# Nanobody recognition of a YceI-like protein

The target was a bacterial lipid/polyisoprenoid-binding YceI-like domain-containing protein.

Target sequence: MHIRHLTVAAVFAALALASCDKPAEPGPSATGGTEAPATPAPGFAHAMTSDMSGYYMPVGDVAVGKWRLNHLFVGQSTDFQSWEGGSRSATFAPVMLQFDDATSPMVETELGETRSVTARVLPTSYAVSDTAVAFSGQSAELGRVTFEGRLDPGALATAKRNLGGDGVVMTGRLRVGDQTVEGVRMTWWMGD

Starting nanobody binder, numbered sequentially along the chain: EVQLLESGGGEVQPGGSLRLSCAASGFTFRLLYMSWYRQAPGKQREWVSHIDSRGKTGYAESVKGRFTISRDNAKNTLYLQMSSLRAEDTAVYYCARVEVDDDSVNVVWGQGTLVTVKP

Modelled complex:
Amino acid sequence: MHIRHLTVAAVFAALALASCDKPAEPGPSATGGTEAPATPAPGFAHAMTSDMSGYYMPVGDVAVGKWRLNHLFVGQSTDFQSWEGGSRSATFAPVMLQFDDATSPMVETELGETRSVTARVLPTSYAVSDTAVAFSGQSAELGRVTFEGRLDPGALATAKRNLGGDGVVMTGRLRVGDQTVEGVRMTWWMGD
Amino acid sequence: EVQLLESGGGEVQPGGSLRLSCAASGFTFRLLYMSWYRQAPGKQREWVSHIDSRGKTGYAESVKGRFTISRDNAKNTLYLQMSSLRAEDTAVYYCARVEVDDDSVNVVWGQGTLVTVKP
């Protein structure tokens, strides 16, 4: 019982310090809200007016060694907002590359035959706008992976109206480790 | 070491205008685009406008028709002309520069400049 009031008496009002704190916010007002959900995400940015989400599929074989590019994924604007706000998954990001190991056995799946070994590369940095996709990531299987693509918004809009098809919407450059593939052409597909 | 220095913020009446500037220096890699973002108190940072290396621009719907982004390449300076300002435009405005090379994507932010539209 008395301990309780003694505990209260542990008032360091001092606490002061706590109480020195005029209600003034301590950080610079230019960059920090006290209750802001997340700080800026260095290395990540998006600047797009339209929905770029979907699967960008290479035309022809795009490969470095045994690794063949299957697709570049672009998420919805809310995926970008969540990622940049600090809500980050170990298995999903708003920009990802997926590769198949072309030396691995084919296996039967509900979607047909696919390679049994794949690698998904999550970003260490990205920047996406209406006309550009830039990506850098690190993969245990592939090492450093970078991609820089120029997106044609008109071609993408046409592909979306046609629900896909074989029109090229993006041309880019892939780098895996020290190896570079220039002139990568990609079509758009909405996914399953 | 890219450095970005914003200026031009201040207080303005509703319906007024301001011009923000962002002087950029210390480039290391190729420019992909530059952009403006803003953050109001208690909200997440949101994209406002961008201009790419070829001069093509884009705008968030909330500012389209009222804000104009432009760039002076000789001065390495990005501008945001803001017109018809509203209370909702009150925020800290940030400049960002996106650069790329073979191995990296660099997103560099300025420290911000405060714009206050008085009610």

All structures and binding outcomes described here were estimated by computation, and none was measured.

## CDR3, CDR2 and the target's strands

The first step, D103H+V105Q, gave a predicted affinity that was severely compromised relative to the starting design, which remained the template (the best design so far). In CDR3, D103 had formed a salt bridge with target R175, rested against R144 and hydrogen-bonded through its backbone to S136. Binder V105 had packed against target Y126, A134 and F135, with a backbone hydrogen bond to S125. The variant could not be placed reliably on the target. Losing a charge or making a nonpolar contact polar could each have been responsible.

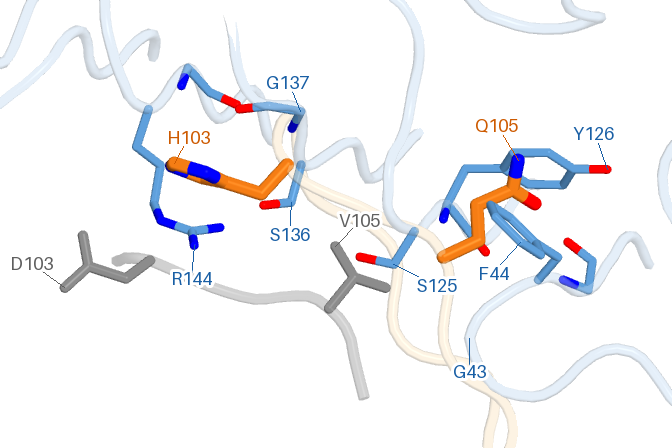
D103H+V105Q overlaid on the template's pose near target S125, Y126, S136 and R144, with old side chains gray, new ones orange and target residues blue. Each close-up shows one of several predicted models, with close polar atoms joined by dashes; some don't hold up in repeat predictions, and the text doesn't count them.

H50Y+D102I was predicted to render the binder far less potent than the template at binding the target. H50, in CDR2, had touched target A47 and hydrogen-bonded to its backbone. D102, in CDR3, had paired with target R173 and R175 while its backbone bonded to T146. No dependable complex emerged. Tyrosine may have been too large, and isoleucine could not form salt bridges, but the two effects were not separated.

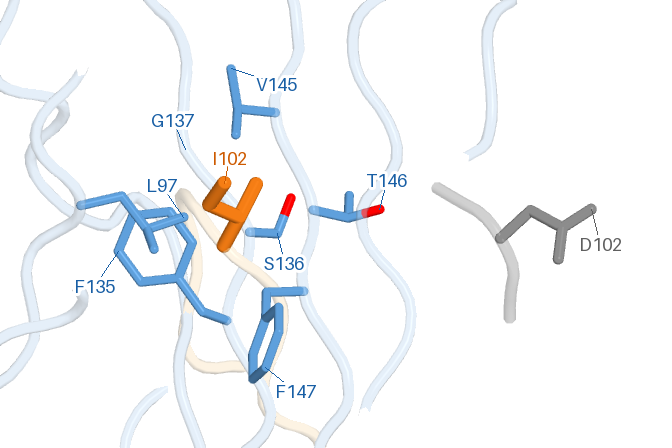
D102I overlaid on the template's pose, with target F135, S136, V145, T146 and F147.

Under V100T, computed affinity for the target went down. This CDR3 valine had only grazed target A134 and E148, and threonine kept just the marginal contact with E148. The binder also shifted, and its L32 lost contact with target A132. Exchanging a methyl group for a hydroxyl thus seemed to matter through the seating of the binder, although so slight a direct contact did not explain the shift.

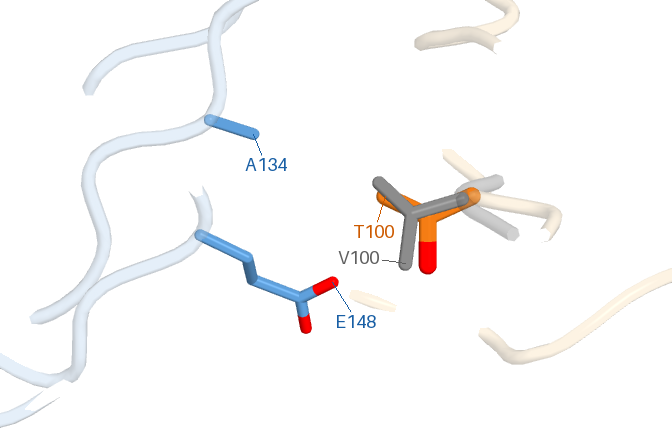
V100T beside target A134 and E148.

## CDR1 and CDR3 on the strand surface

Introduced into CDR1, L32I gave a modelled affinity that was greatly reduced. Leucine had lain against target A132, whereas the isoleucine variant had no well-defined binding mode. The two residues are equal in size and similarly hydrophobic, so shape was the likelier cause: isoleucine branches next to the backbone and may have fitted the loop or the alanine surface less well.

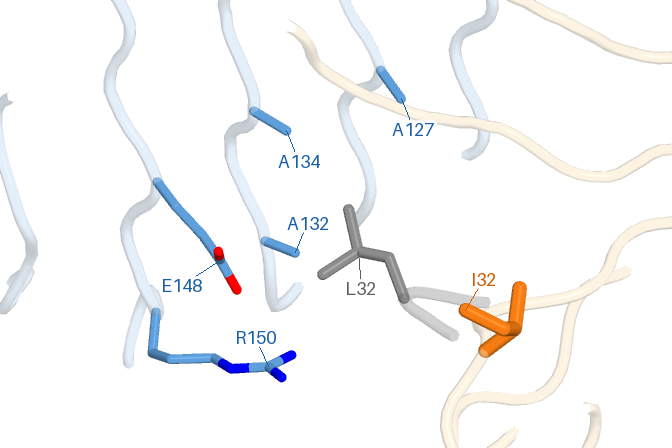
L32I superimposed on the template's pose, near target A127, A132 and A134.

V105Y was expected to make the binder much less potent than the template. The valine's packing against target Y126, A134 and F135 gave way to an uncertain placement of the whole binder. Aromatic neighbours might seem to invite another ring, but with the binder's backbone held close by a hydrogen bond to S125, there was probably too little room for one.

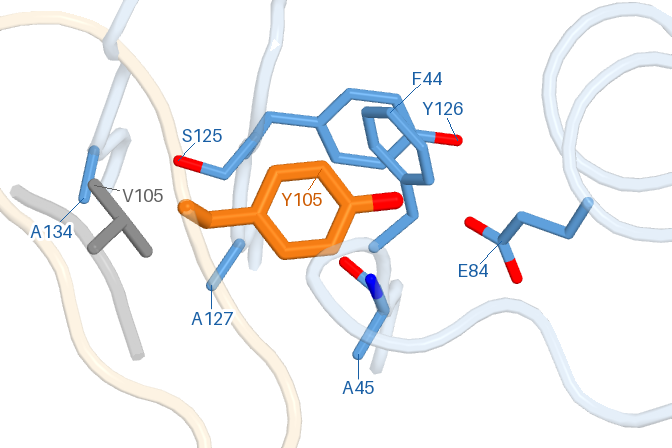
V105Y superimposed on the template's pose, among target F44, S125, Y126 and A134.

With D102Y, predicted affinity fell steeply. The substitution removed the carboxylate that had engaged target R173 and R175, and no trustworthy pose remained. Unlike the earlier isoleucine, tyrosine was tested alone, showing that a change at this position was enough to upset the modelled complex. Both results fitted a preference for a small acidic residue beside the arginines.

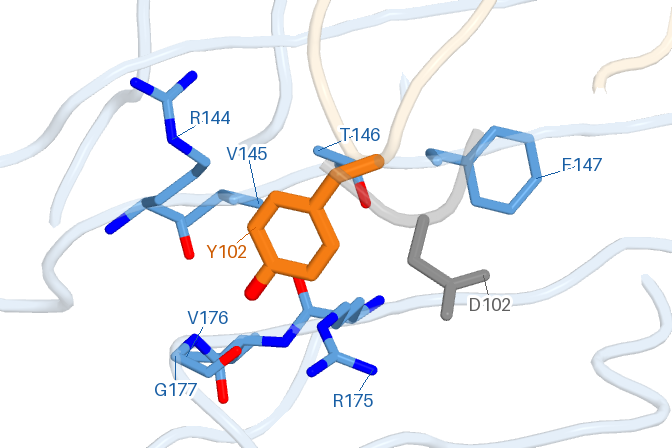
D102Y laid onto the template's pose, with target R144, T146 and R175.

Placed in the binder, Y33N left the computed affinity badly compromised. The CDR1 tyrosine had spread across target A47, A127 and S129, and without it the binder's position was unresolved. These small target side chains presumably offered a shallow surface that a broad ring could cover and a short polar amide could not.

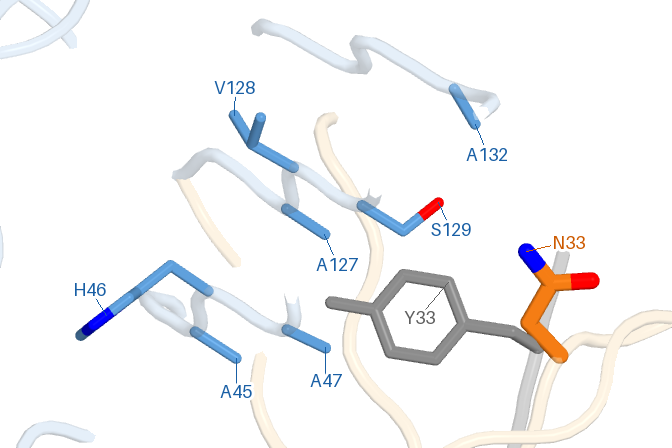
Y33N laid onto the template's pose, facing target A47, A127, V128 and S129.

D103W rendered the binder, by prediction, far less potent than the template. Aspartate had contacted target S136, R144 and R175, but no contacts could be assigned with confidence to tryptophan. This single substitution showed that position 103 was sensitive in its own right, plausibly through loss of the R175 salt bridge, the added bulk, or both.

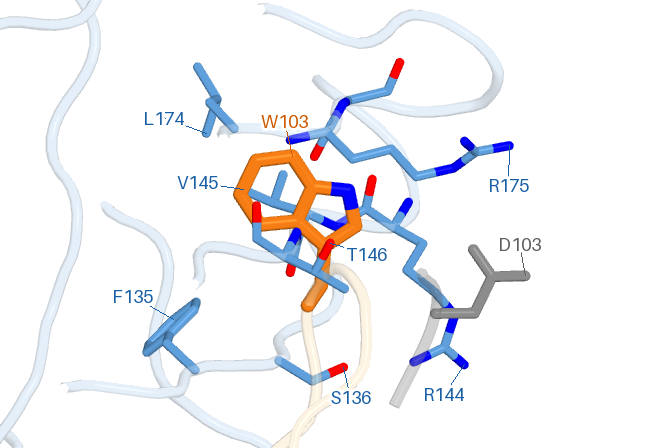
D103W overlaid on the template's pose, near target S136, R144 and R175.

Under Y33L+D103Y, modelled affinity dropped sharply, and the starting design was still the template. The pair removed both the ring lying on target A47, A127 and S129 and a charge facing R175, leaving no convincing arrangement of the two proteins. Each position had already proved sensitive alone, so this step could not establish whether leucine was tolerable at 33.

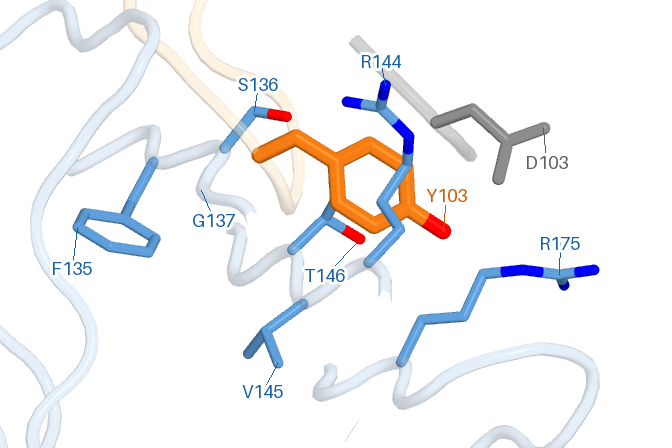
D103Y overlaid on the template's pose, beside target S136, R144, T146 and R175.

## The nonpolar contacts around target A45 and A127

Introduced together, Y33F+V107I gave an improved predicted affinity, and the variant became the template. F33 kept the tyrosine's contacts with target A47, A127 and S129 and added V128. In CDR3, I107 covered target G43, F44 and A45, as valine had. The pose adjusted, bringing binder H50 against target D130 and letting binder W109 hydrogen-bond to the backbone of target P42. The hydroxyl at 33 appeared dispensable when the ring was retained, but the gain could not be assigned to either substitution alone.

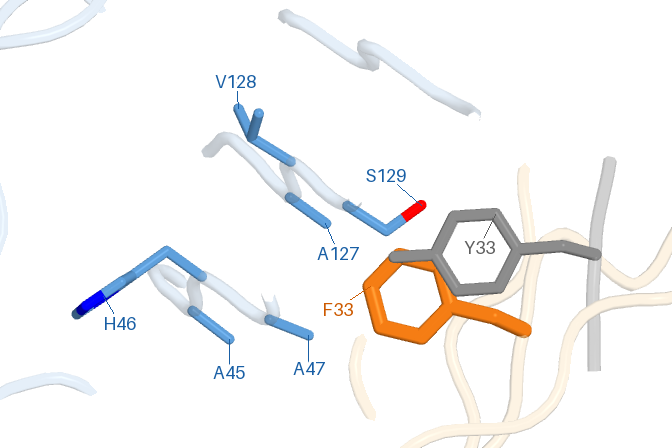
Y33F with target A47, A127, V128 and S129.

V105I was predicted to leave the binder about as potent as the new template, and it was not carried forward. Isoleucine preserved the packing against target Y126, A134 and F135 and also reached S125. A shift in pose relieved a close approach of binder R30 to the like-charged target R173, but cost binder H50 its contact with target S129 and binder D102 its backbone bond to target T146. These changes may have cancelled out. The site seemed to accept a slightly larger aliphatic group much more readily than tyrosine.

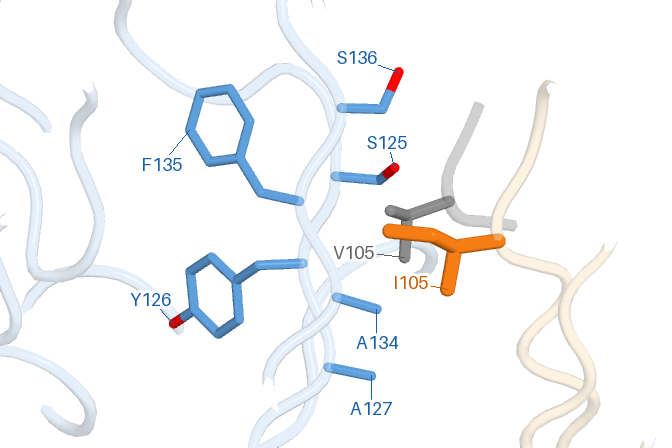
V105I among target S125, Y126, A134 and F135.

## The target's D130–T131 loop and nearby strands

Under D52E, computed affinity went up, and the substitution joined the template. The CDR2 aspartate had hydrogen-bonded to target T131. Glutamate bonded to S129 and T131 and to the backbone of D130 and T131, and it also packed against T131. As the binder moved, its H50 exchanged packing against target S129 and D130 for a hydrogen bond to D130. The extra methylene probably let the carboxylate reach the loop's hydrogen-bond donors, outweighing its proximity to the negative charge of D130.

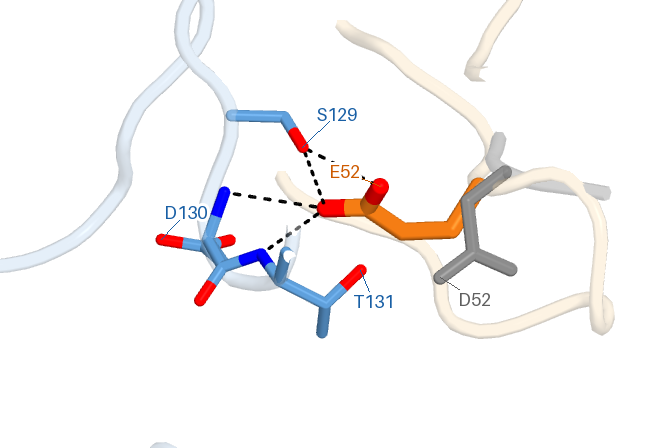
D52E at target S129, D130 and T131.

Made on this template, L32F+D103Q gave a severely weakened predicted affinity and was not retained. L32 had rested on target A132, while D103 had kept its salt bridge to target R175 and now bonded through its backbone to R144. The variant found no credible pose. Phenylalanine may have crowded the alanine, and glutamine, though polar, lacked aspartate's charge. Either reading agreed with earlier steps, and this pair did not distinguish them.

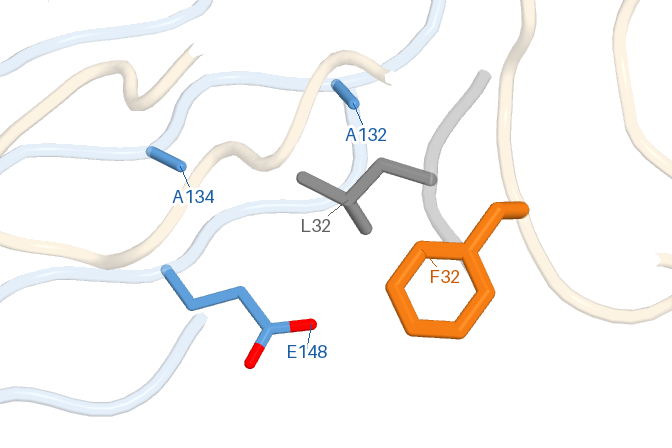
L32F superimposed on the template's pose, near target A132, A134 and E148.

R54E was modelled as rendering the binder more potent than the template, and it was carried forward. The CDR2 arginine had sat close to target R150, another positive charge, whereas glutamate hydrogen-bonded to target T131. Relief of repulsion and the added bond to the loop were the likely benefits. The gain came even though binder D102 lost its salt bridge to target R173 and binder W109 lost its contacts with target P42, suggesting that neither interaction was essential.

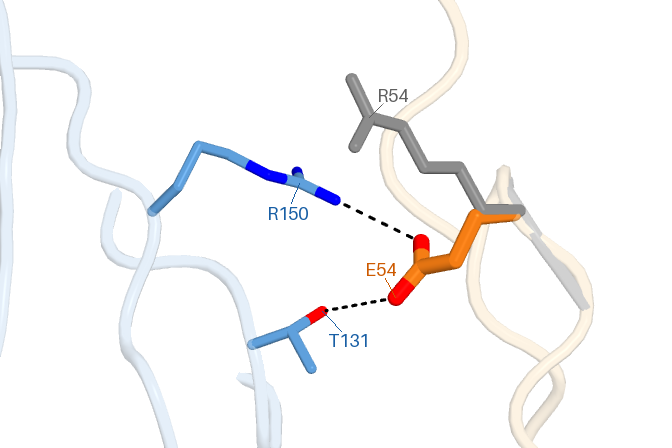
R54E with target T131 and R150, the earlier binder laid onto the new pose.

Under E52I, expected affinity went far down, and the template was kept. Glutamate's hydrogen bonds to target S129, D130 and T131 were replaced by a glancing contact with T131. In the shifted pose, binder H50 bonded to the backbone of target A47 instead of to D130, and binder R30 approached the like-charged target R150. Binder D102 regained its salt bridge to target R173, but this did not compensate. Together with D52E, the result suggested that position 52 needed both reach and hydrogen-bond acceptors.

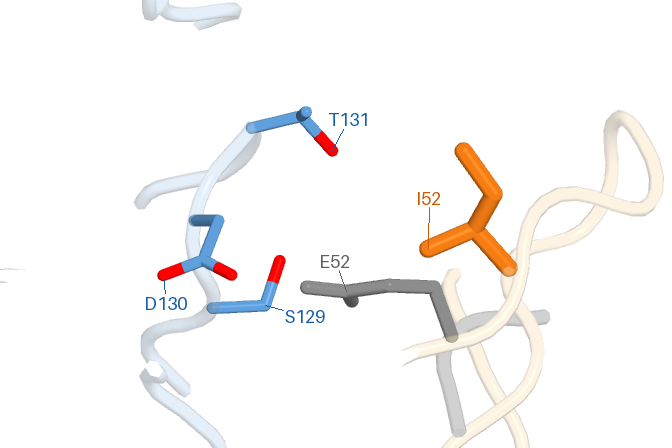
E52I beside target S129, D130 and T131.

## The interface as a whole

The best design carried Y33F+D52E+R54E+V107I. Its interface was modelled with confidence, and its predicted binding was far better than that of the starting design.

Final sequence: EVQLLESGGGEVQPGGSLRLSCAASGFTFRLLFMSWYRQAPGKQREWVSHIESEGKTGYAESVKGRFTISRDNAKNTLYLQMSSLRAEDTAVYYCARVEVDDDSVNIVWGQGTLVTVKP

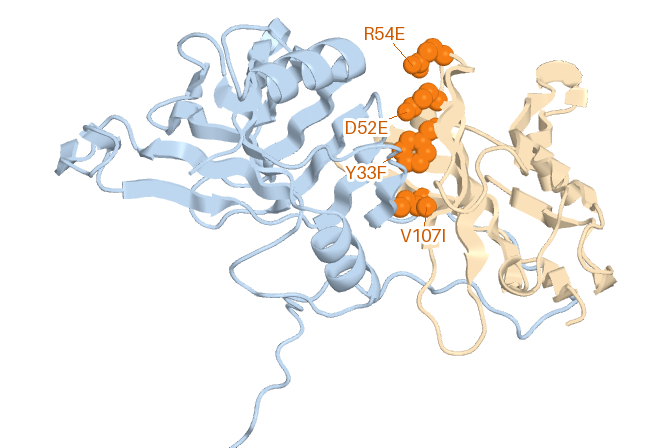
The whole final complex, with the target pale blue, the binder pale orange and the side chains of Y33F, D52E, R54E and V107I as orange spheres.

At the target's S129–T131 segment, the predictions favored hydrogen bonding from CDR2: glutamate at 52 over aspartate or isoleucine, and glutamate at 54 over an arginine near target R150. Binder H50 added a bond to target D130, although it was never varied alone. On the target's basic patch, they favored keeping the CDR3 aspartates. D103 still paired with target R175 in the final model, while the case for D102 rested on substitutions in the starting design, as it was no longer among the main contacts.

Across the strands, the predictions favored closely fitted nonpolar side chains: an aromatic ring at 33 over target A47 and A127–S129, leucine at 32 on A132, valine or isoleucine at 105 against Y126, A134 and F135, and valine over threonine at 100. Isoleucine at 107 suited target G43–A45, at least in company with F33. The changes to avoid were trading the acidic residues for bulky or nonpolar ones, replacing the ring at 33 with a small polar group, putting a ring at 105, and altering the branching at 32.